Substitutions in a nanobody modelled against an SRPBCC domain-containing protein

The starting design was a nanobody (VHH) that sat on its target, an SRPBCC domain-containing protein from the Bacteroidota/Chlorobiota group, mainly through CDR3. All structures and effects on binding are a prediction model's estimates, presumably sensible but not measured.

Target sequence: MADINHRITIKASAKKIYELIATKEGIQKWLTKEDGWKIKGKENLGDTLLFYFGENHHEMRVSKLETNKEVKWDCTVGHPEWIGTSVTFIIESKGDENILHFAHKGWTKQTNFFKQCNQVWEGSLIDIKNVVEAK

Starting design: QVQLQESGGGLVQAGGSLRLSCAASGSLIDSKIVGWYRQAPGKQRELVAHSTISGITSYADSVKGRFTISRDNAKNTVYLQMNSLKPEDTAVYYCNAERLRLFNGPIDYWGQGTQVTVSS

Backbone model:
Amino acid sequence: MADINHRITIKASAKKIYELIATKEGIQKWLTKEDGWKIKGKENLGDTLLFYFGENHHEMRVSKLETNKEVKWDCTVGHPEWIGTSVTFIIESKGDENILHFAHKGWTKQTNFFKQCNQVWEGSLIDIKNVVEAK
Amino acid sequence: QVQLQESGGGLVQAGGSLRLSCAASGSLIDSKIVGWYRQAPGKQRELVAHSTISGITSYADSVKGRFTISRDNAKNTVYLQMNSLKPEDTAVYYCNAERLRLFNGPIDYWGQGTQVTVSS
Repeated sequence: MADINHRITIKASAKKIYELIATKEGIQKWLTKEDGWKIKGKENLGDTLLFYFGENHHEMRVSKLETNKEVKWDCTVGHPEWIGTSVTFIIESKGDENILHFAHKGWTKQTNFFKQCNQVWEGSLIDIKNVVEAK
Repeated sequence: QVQLQESGGGLVQAGGSLRLSCAASGSLIDSKIVGWYRQAPGKQRELVAHSTISGITSYADSVKGRFTISRDNAKNTVYLQMNSLKPEDTAVYYCNAERLRLFNGPIDYWGQGTQVTVSS
């Protein structure tokens, strides 16, 4: 059992960060990294988001939404190593800054694909920071 | 679509220095693994230097301490600083960028190469 963990300090409100991670419009601003990428589905609690990467996709059930604090996705369909894992974003307030805590939990082992995702997620947090701090 | 173009090669005497540049079109340098490879006549292409997405670098033993890979995000450019050059460093040097993905395997992009010739 292995987890991916990252954290980054963002000079923006919790509300702006939350909108970036909790809405399809927000997610599209930082997660789009390859040809054929698109988001389908719904972002409400209990709904499923579908993240396409060309012909392949992950179906992520939105299992937690705490406004300005937390978003959680559970992978139900997708890459075999993702199924049964969870992605979490937790916003910790520090005055006019916030710390964004990211985790992708429940991997069965640290494969080459695990290591690949670890690096992509680290870059994703940097992208989130750059998007929200630009305006 | 990412295109890579190397520059900065040429002829240099042993003990000299060169800096190779790799200019990218598009958003190459953000969120990509970058590297330099080289191929001498009659030999297989070999890794020279490598930088992960998080900036962790590694080097072939034959160049460690002499070569440094770096990035300039503002110029979307990757560099290879080559010091204390030896005749055995003579090769065509290739820039590589590798896009990691959340489902599919990596995508590799390659430049056309630049010649480095080190005379004794």

Numbering is sequential along each chain rather than by an antibody scheme, and residues are the binder's unless marked as the target's. In CDR3, L102 nestled among target F53, W82, C117, V120 and W121, while F103 lay against target F53, N56, H57, H58, G78 and H79. L100, R101 and N104 flanked this pair. I53 in CDR2 touched target Q119, and D30 in CDR1 lay near target D127. Each trial modified the parent, the best design up to that point.

1. Changing D to I at position 30 and L to F at position 100 made binding less likely, by the model. D30 had faced the like charge of target D127, and L100 had rested on target Q116 and Q119. The variant could not be placed reliably, so neither substitution could be singled out.

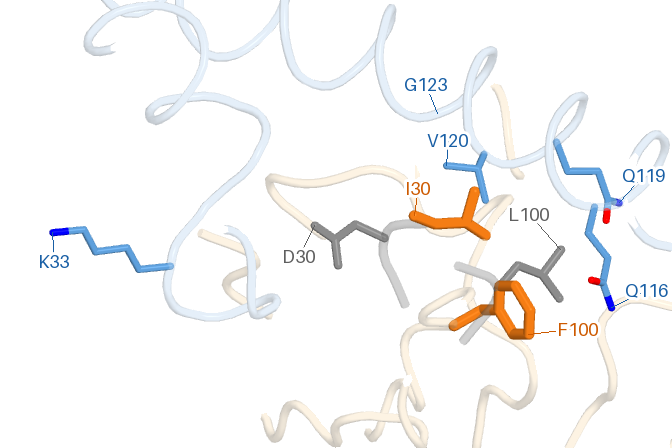
Positions 30 (D to I) and 100 (L to F), old side chains gray and new orange, with target K33, Q116 and Q119 in blue. Only one of the repeated predictions is pictured each time, with dashes for its possible hydrogen bonds; the text goes by what most predictions agree on, which may be fewer bonds.

2. With S to M at position 54 and L to H at position 102, the design greatly underperformed in silico. No dependable pose emerged. S54 had only grazed target E122, so the likelier cause was putting polar histidine into leucine's hydrophobic pocket.

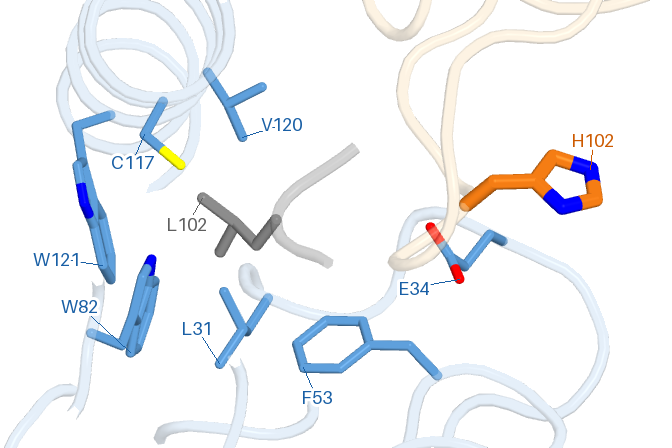
L to H at position 102, overlaid on the parent's pose, with target F53, W82 and W121.

3. I to L at position 53 with F to V at position 103 underperformed the parent in silico. Its placement was uncertain. Leucine preserved the character of the side chain beside target Q119, whereas valine was probably too small to cover phenylalanine's broad patch.

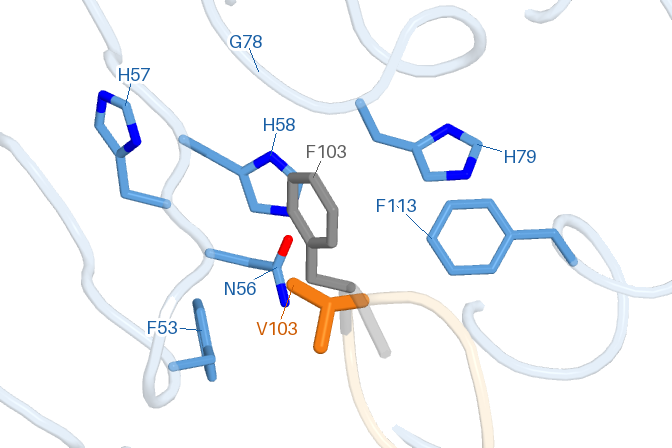
F to V at position 103, with target F53, H58 and H79.

4. The model rated S to D at position 31 plus L to Y at position 102 much less likely to bind. It found no convincing pose. Aspartate may have repelled target D127, which S31 had brushed, and tyrosine's hydroxyl may have suited the hydrophobic pocket poorly.

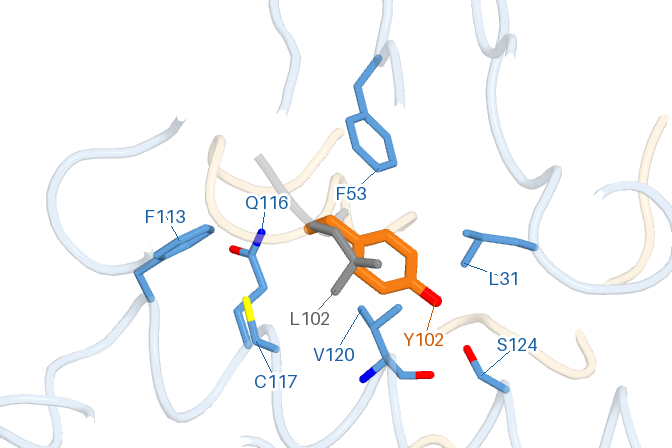
L to Y at position 102, overlaid on the parent's pose, with target F53, C117 and V120.

5. Substituting I to E at position 53 and F to L at position 103 lowered in silico performance sharply. The new contacts were unresolved. Losing the aromatic ring against target F53 and H58, or adding charge beside target Q119, could have been responsible.

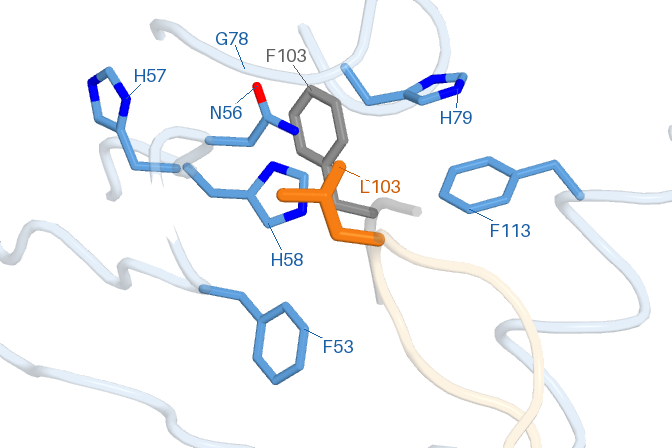
F to L at position 103, with target F53, N56 and H58.

6. S to R at position 31 and R to L at position 101 left the design less likely to bind, by the model. R31 formed a salt bridge with target D127, as did K32 with target E34. L101 touched target F53 instead of E34 and kept the backbone hydrogen bond to target Q116. However, L102 and N104 lost contacts with target F53, perhaps outweighing those gains.

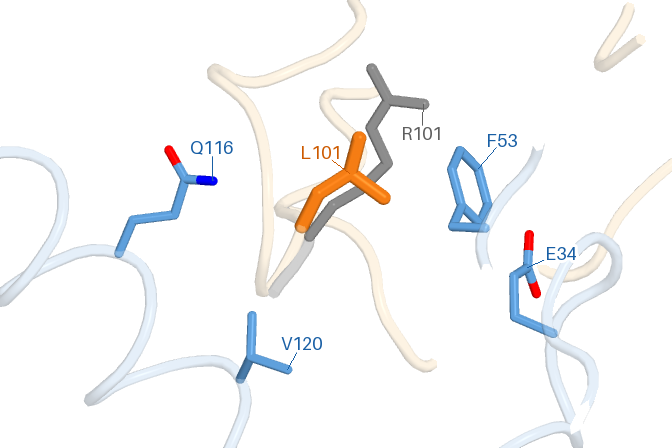
R to L at position 101, with target E34, F53 and Q116.

7. R to S at position 101 with L to A at position 102 underperformed by a wide margin in silico. No pose was trustworthy. Serine offered less to rest against target E34, and alanine presumably left the pocket at target W82 and W121 underfilled.

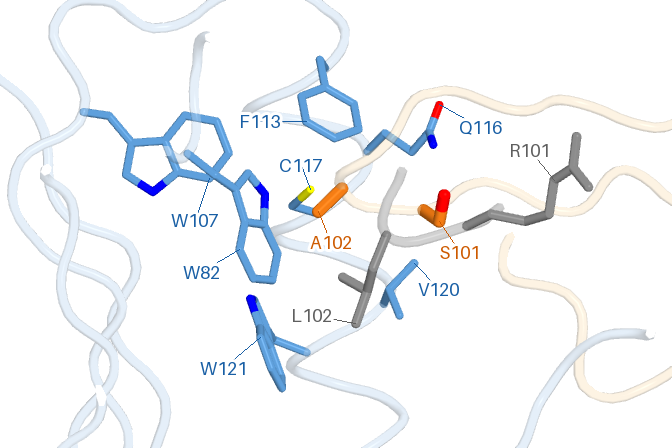
Positions 101 (R to S) and 102 (L to A), overlaid on the parent's pose, with target W82, Q116 and W121.

8. After S to Y at position 31 and L to T at position 100, modelled binding was far less likely. The arrangement was uncertain. Tyrosine may have crowded serine's place near target D127, or threonine may have covered target Q116 and Q119 less well than leucine.

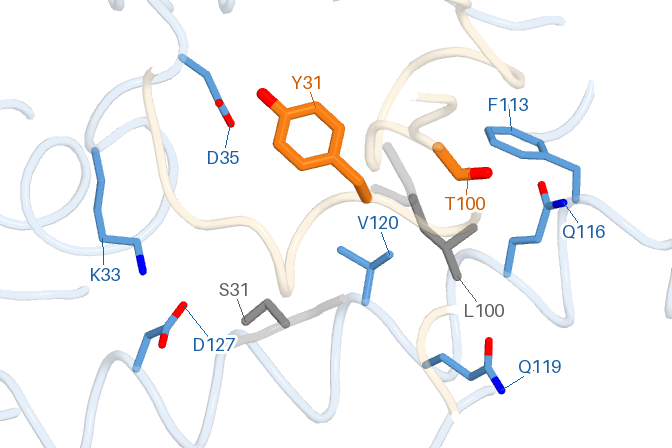
Positions 31 (S to Y) and 100 (L to T), with target Q116, Q119 and D127.

9. L to H at position 28 with D to N at position 30 greatly outperformed the starting design in silico and became the parent. H28 met target N130, whereas leucine had lacked a steady partner. N30 rested on target I126 and hydrogen-bonded to target N130, and its neutrality plausibly relieved repulsion from target D127. The nanobody shifted: S27 and K32 engaged target E34 and S31 reached target I126, while I53 left target Q119 and both L100 and R101 lost contacts with target Q116. The substitutions' separate contributions remained unknown.

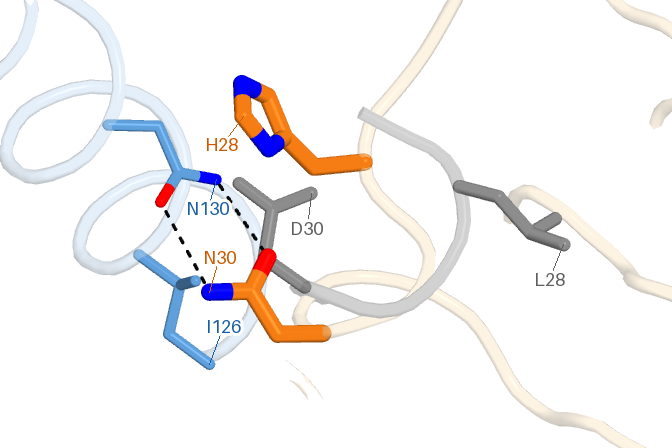
Positions 28 (L to H) and 30 (D to N), the earlier binder overlaid on the new pose, with target I126 and N130.

10. I to V at position 33 and L to F at position 102 made binding more likely, by the model, and both were carried forward. Position 33 made no lasting contact either way. F102 kept leucine's neighbors in the shifted pose, target W37, W82, C117, V120 and W121, and both its backbone and R101's now hydrogen-bonded to target Q116. F103 and N104 gained packing, while R99 and R101 lost contacts with target E34 and D35, respectively. The ring may have filled the pocket better, though it was not tested alone.

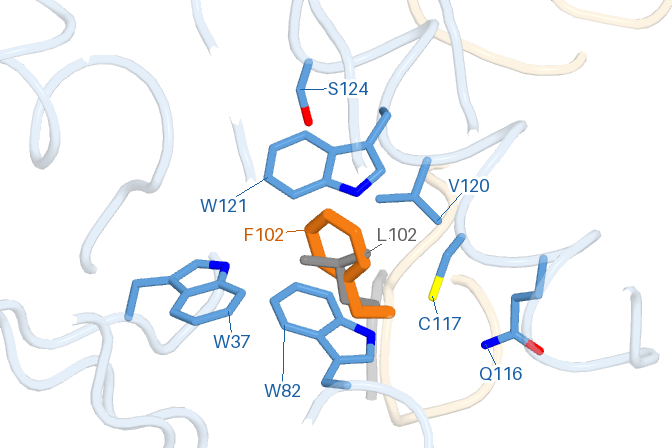
L to F at position 102, with target W37, W82 and W121.

11. A variant carrying F to A at position 102 and F to V at position 103 fell far below the parent in silico. A102 merely skimmed the pocket, V103 retained only target F53, and R101 lost its hydrogen bond to target Q116. The small side chains apparently could not fill the space the rings had occupied.

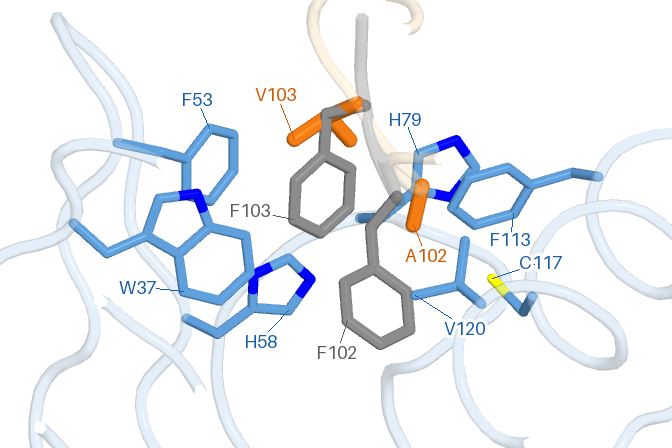
Positions 102 (F to A) and 103 (F to V), with target W37, F53 and V120.

12. By the model, L to Y at position 100 with F to N at position 103 was much less likely to bind. Y100 still touched target Q119, but N103 kept only target F53, losing target W37, N56, H58, W82 and F113. A small amide seemed a poor match for this largely aromatic surface.

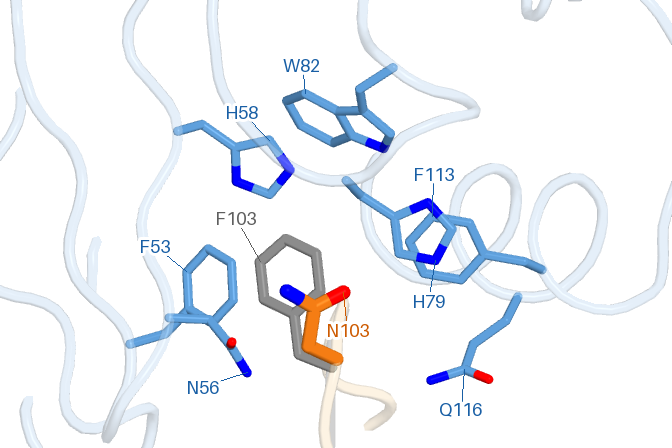
F to N at position 103, with target F53, W82 and F113.

13. F to Y at position 102 with I to Q at position 107 underperformed heavily in silico. The variant had no reliable placement. Since I107 had only brushed target D35, the cost of burying tyrosine's hydroxyl was the likelier explanation, consistent with trial 4.

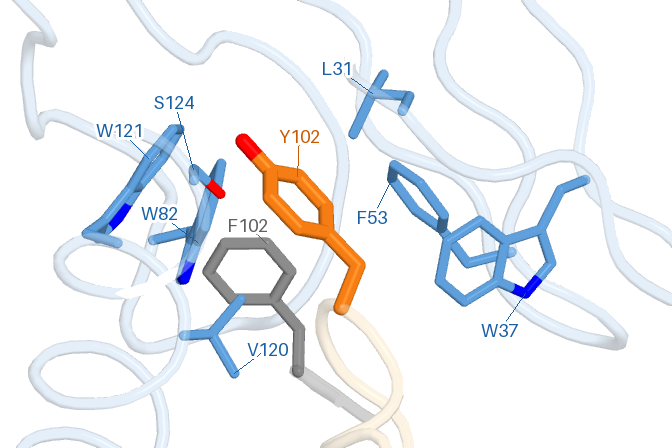
F to Y at position 102, with target W37, W82 and W121.

14. Changing N to K at position 30 and S to T at position 31 made predicted binding much less likely. Both positions kept their packing but lost their hydrogen bonds, to target N130 and D127 respectively. R99 also lost its salt bridge to target D127. A new bridge from R101 to target D35 apparently did not compensate.

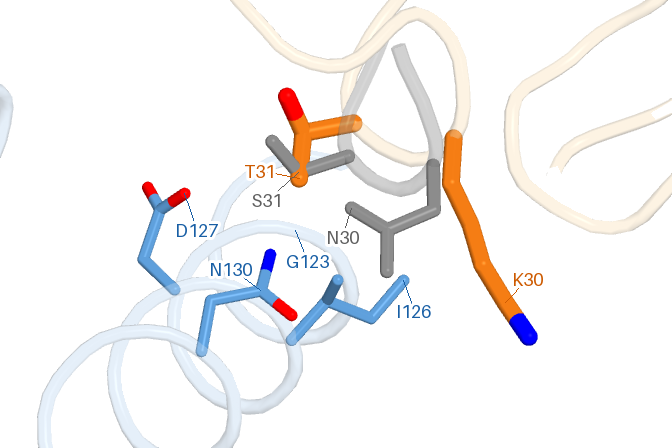
Positions 30 (N to K) and 31 (S to T), with target I126, D127 and N130.

15. With K to Y at position 32 and G to K at position 105, the design outperformed the parent in silico and replaced it. Neither position touched the target consistently before or after, so the contacts did not explain the gain.

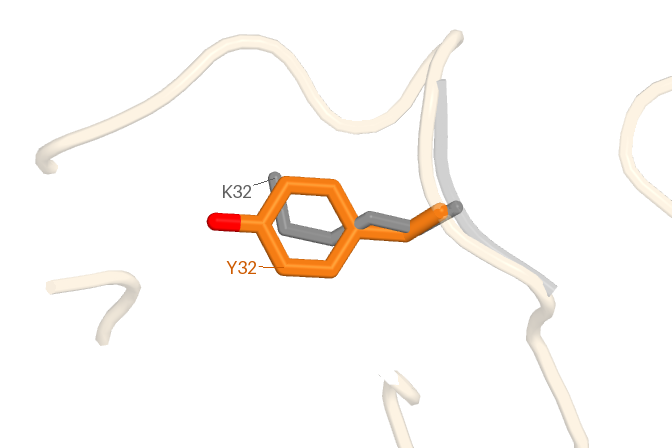
K to Y at position 32, with no target residue near enough to draw.

16. I to R at position 53 plus R to I at position 101 was far less likely to bind, by the model. I101 preserved arginine's contacts. Position 53 traded target E122 for target G123, I126 and a salt bridge with target D127, while H28, N30 and S31 each lost packing. The long arginine may have displaced CDR1 from that helix.

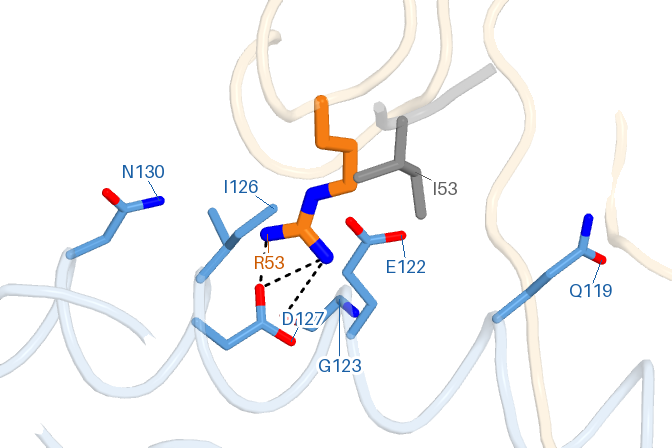
I to R at position 53, with target G123, I126 and D127.

17. I to V at position 53 with S to R at position 54 underperformed in silico. V53 kept target E122 and added target I126, R54 turned a glancing contact with target E122 into a salt bridge, and Y32 and Y109 hydrogen-bonded to target E34. These gains left the decline unexplained.

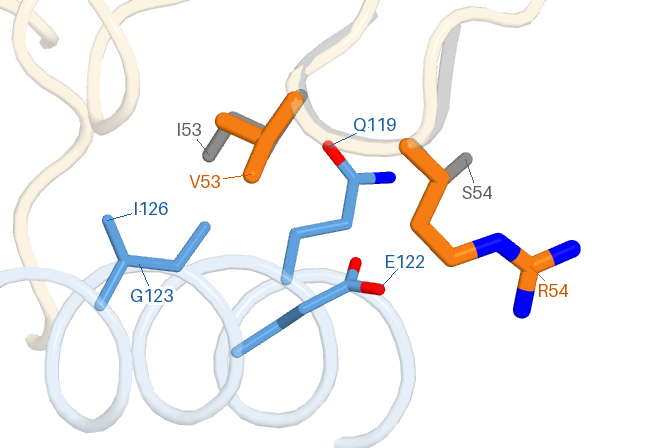
Positions 53 (I to V) and 54 (S to R), with target E122 and I126.

18. The model judged F to P at position 102 with F to L at position 103 much less likely to bind. P102 retained only target W37 and V120, and L103 only target H79 and F113. The backbone hydrogen bonds from positions 101 and 102 to target Q116 disappeared. Smaller side chains and proline's constrained backbone, which lacks an amide hydrogen, may both have contributed.

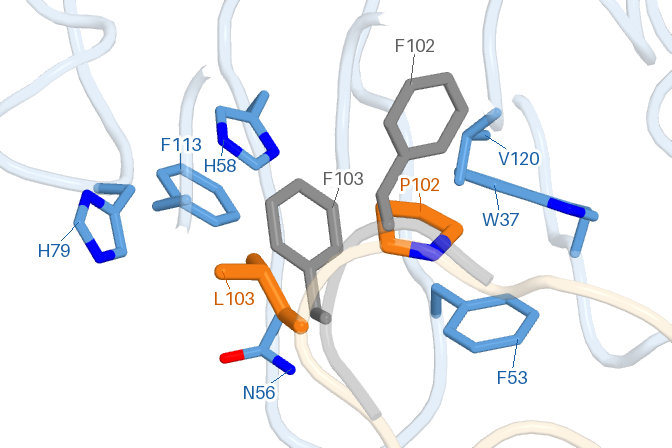
Positions 102 (F to P) and 103 (F to L), with target W37, H79, F113 and V120.

The best design came from trial 15 and carried H28, N30, Y32, V33, F102 and K105. It far outperformed the starting design in silico, and its interface was predicted with confidence.

Final design: QVQLQESGGGLVQAGGSLRLSCAASGSHINSYVVGWYRQAPGKQRELVAHSTISGITSYADSVKGRFTISRDNAKNTVYLQMNSLKPEDTAVYYCNAERLRFFNKPIDYWGQGTQVTVSS

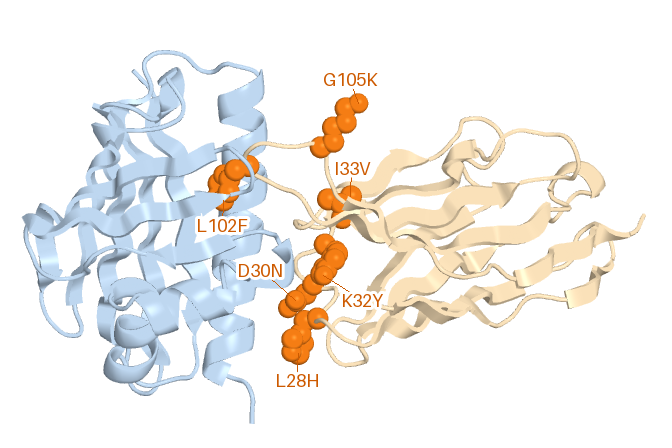
The final complex, target pale blue and binder pale orange, with side chains that differ from the start as orange spheres.

The predictions favored two adjacent phenylalanines in CDR3: F102 in the pocket of target W37, W82, C117, V120 and W121, and F103 across the neighboring surface that included target F53, H58 and F113. Leucine was also accommodated at 102, but every variant with a small or polar residue there, or any replacement at 103, underperformed, although each carried a second substitution. Support came from backbone hydrogen bonds to target Q116, L100 against target Q119, and salt bridges from R99 to target D35 and D127.

In CDR1, the predictions favored H28 and the small, neutral hydrogen-bonding residues N30 and S31 along the target helix from G123 to N130, with hydrophobic I53 of CDR2 nearby on target E122. They argued against acidic residues near target D127, charged residues at binder position 53, and salt bridges gained at the expense of existing packing.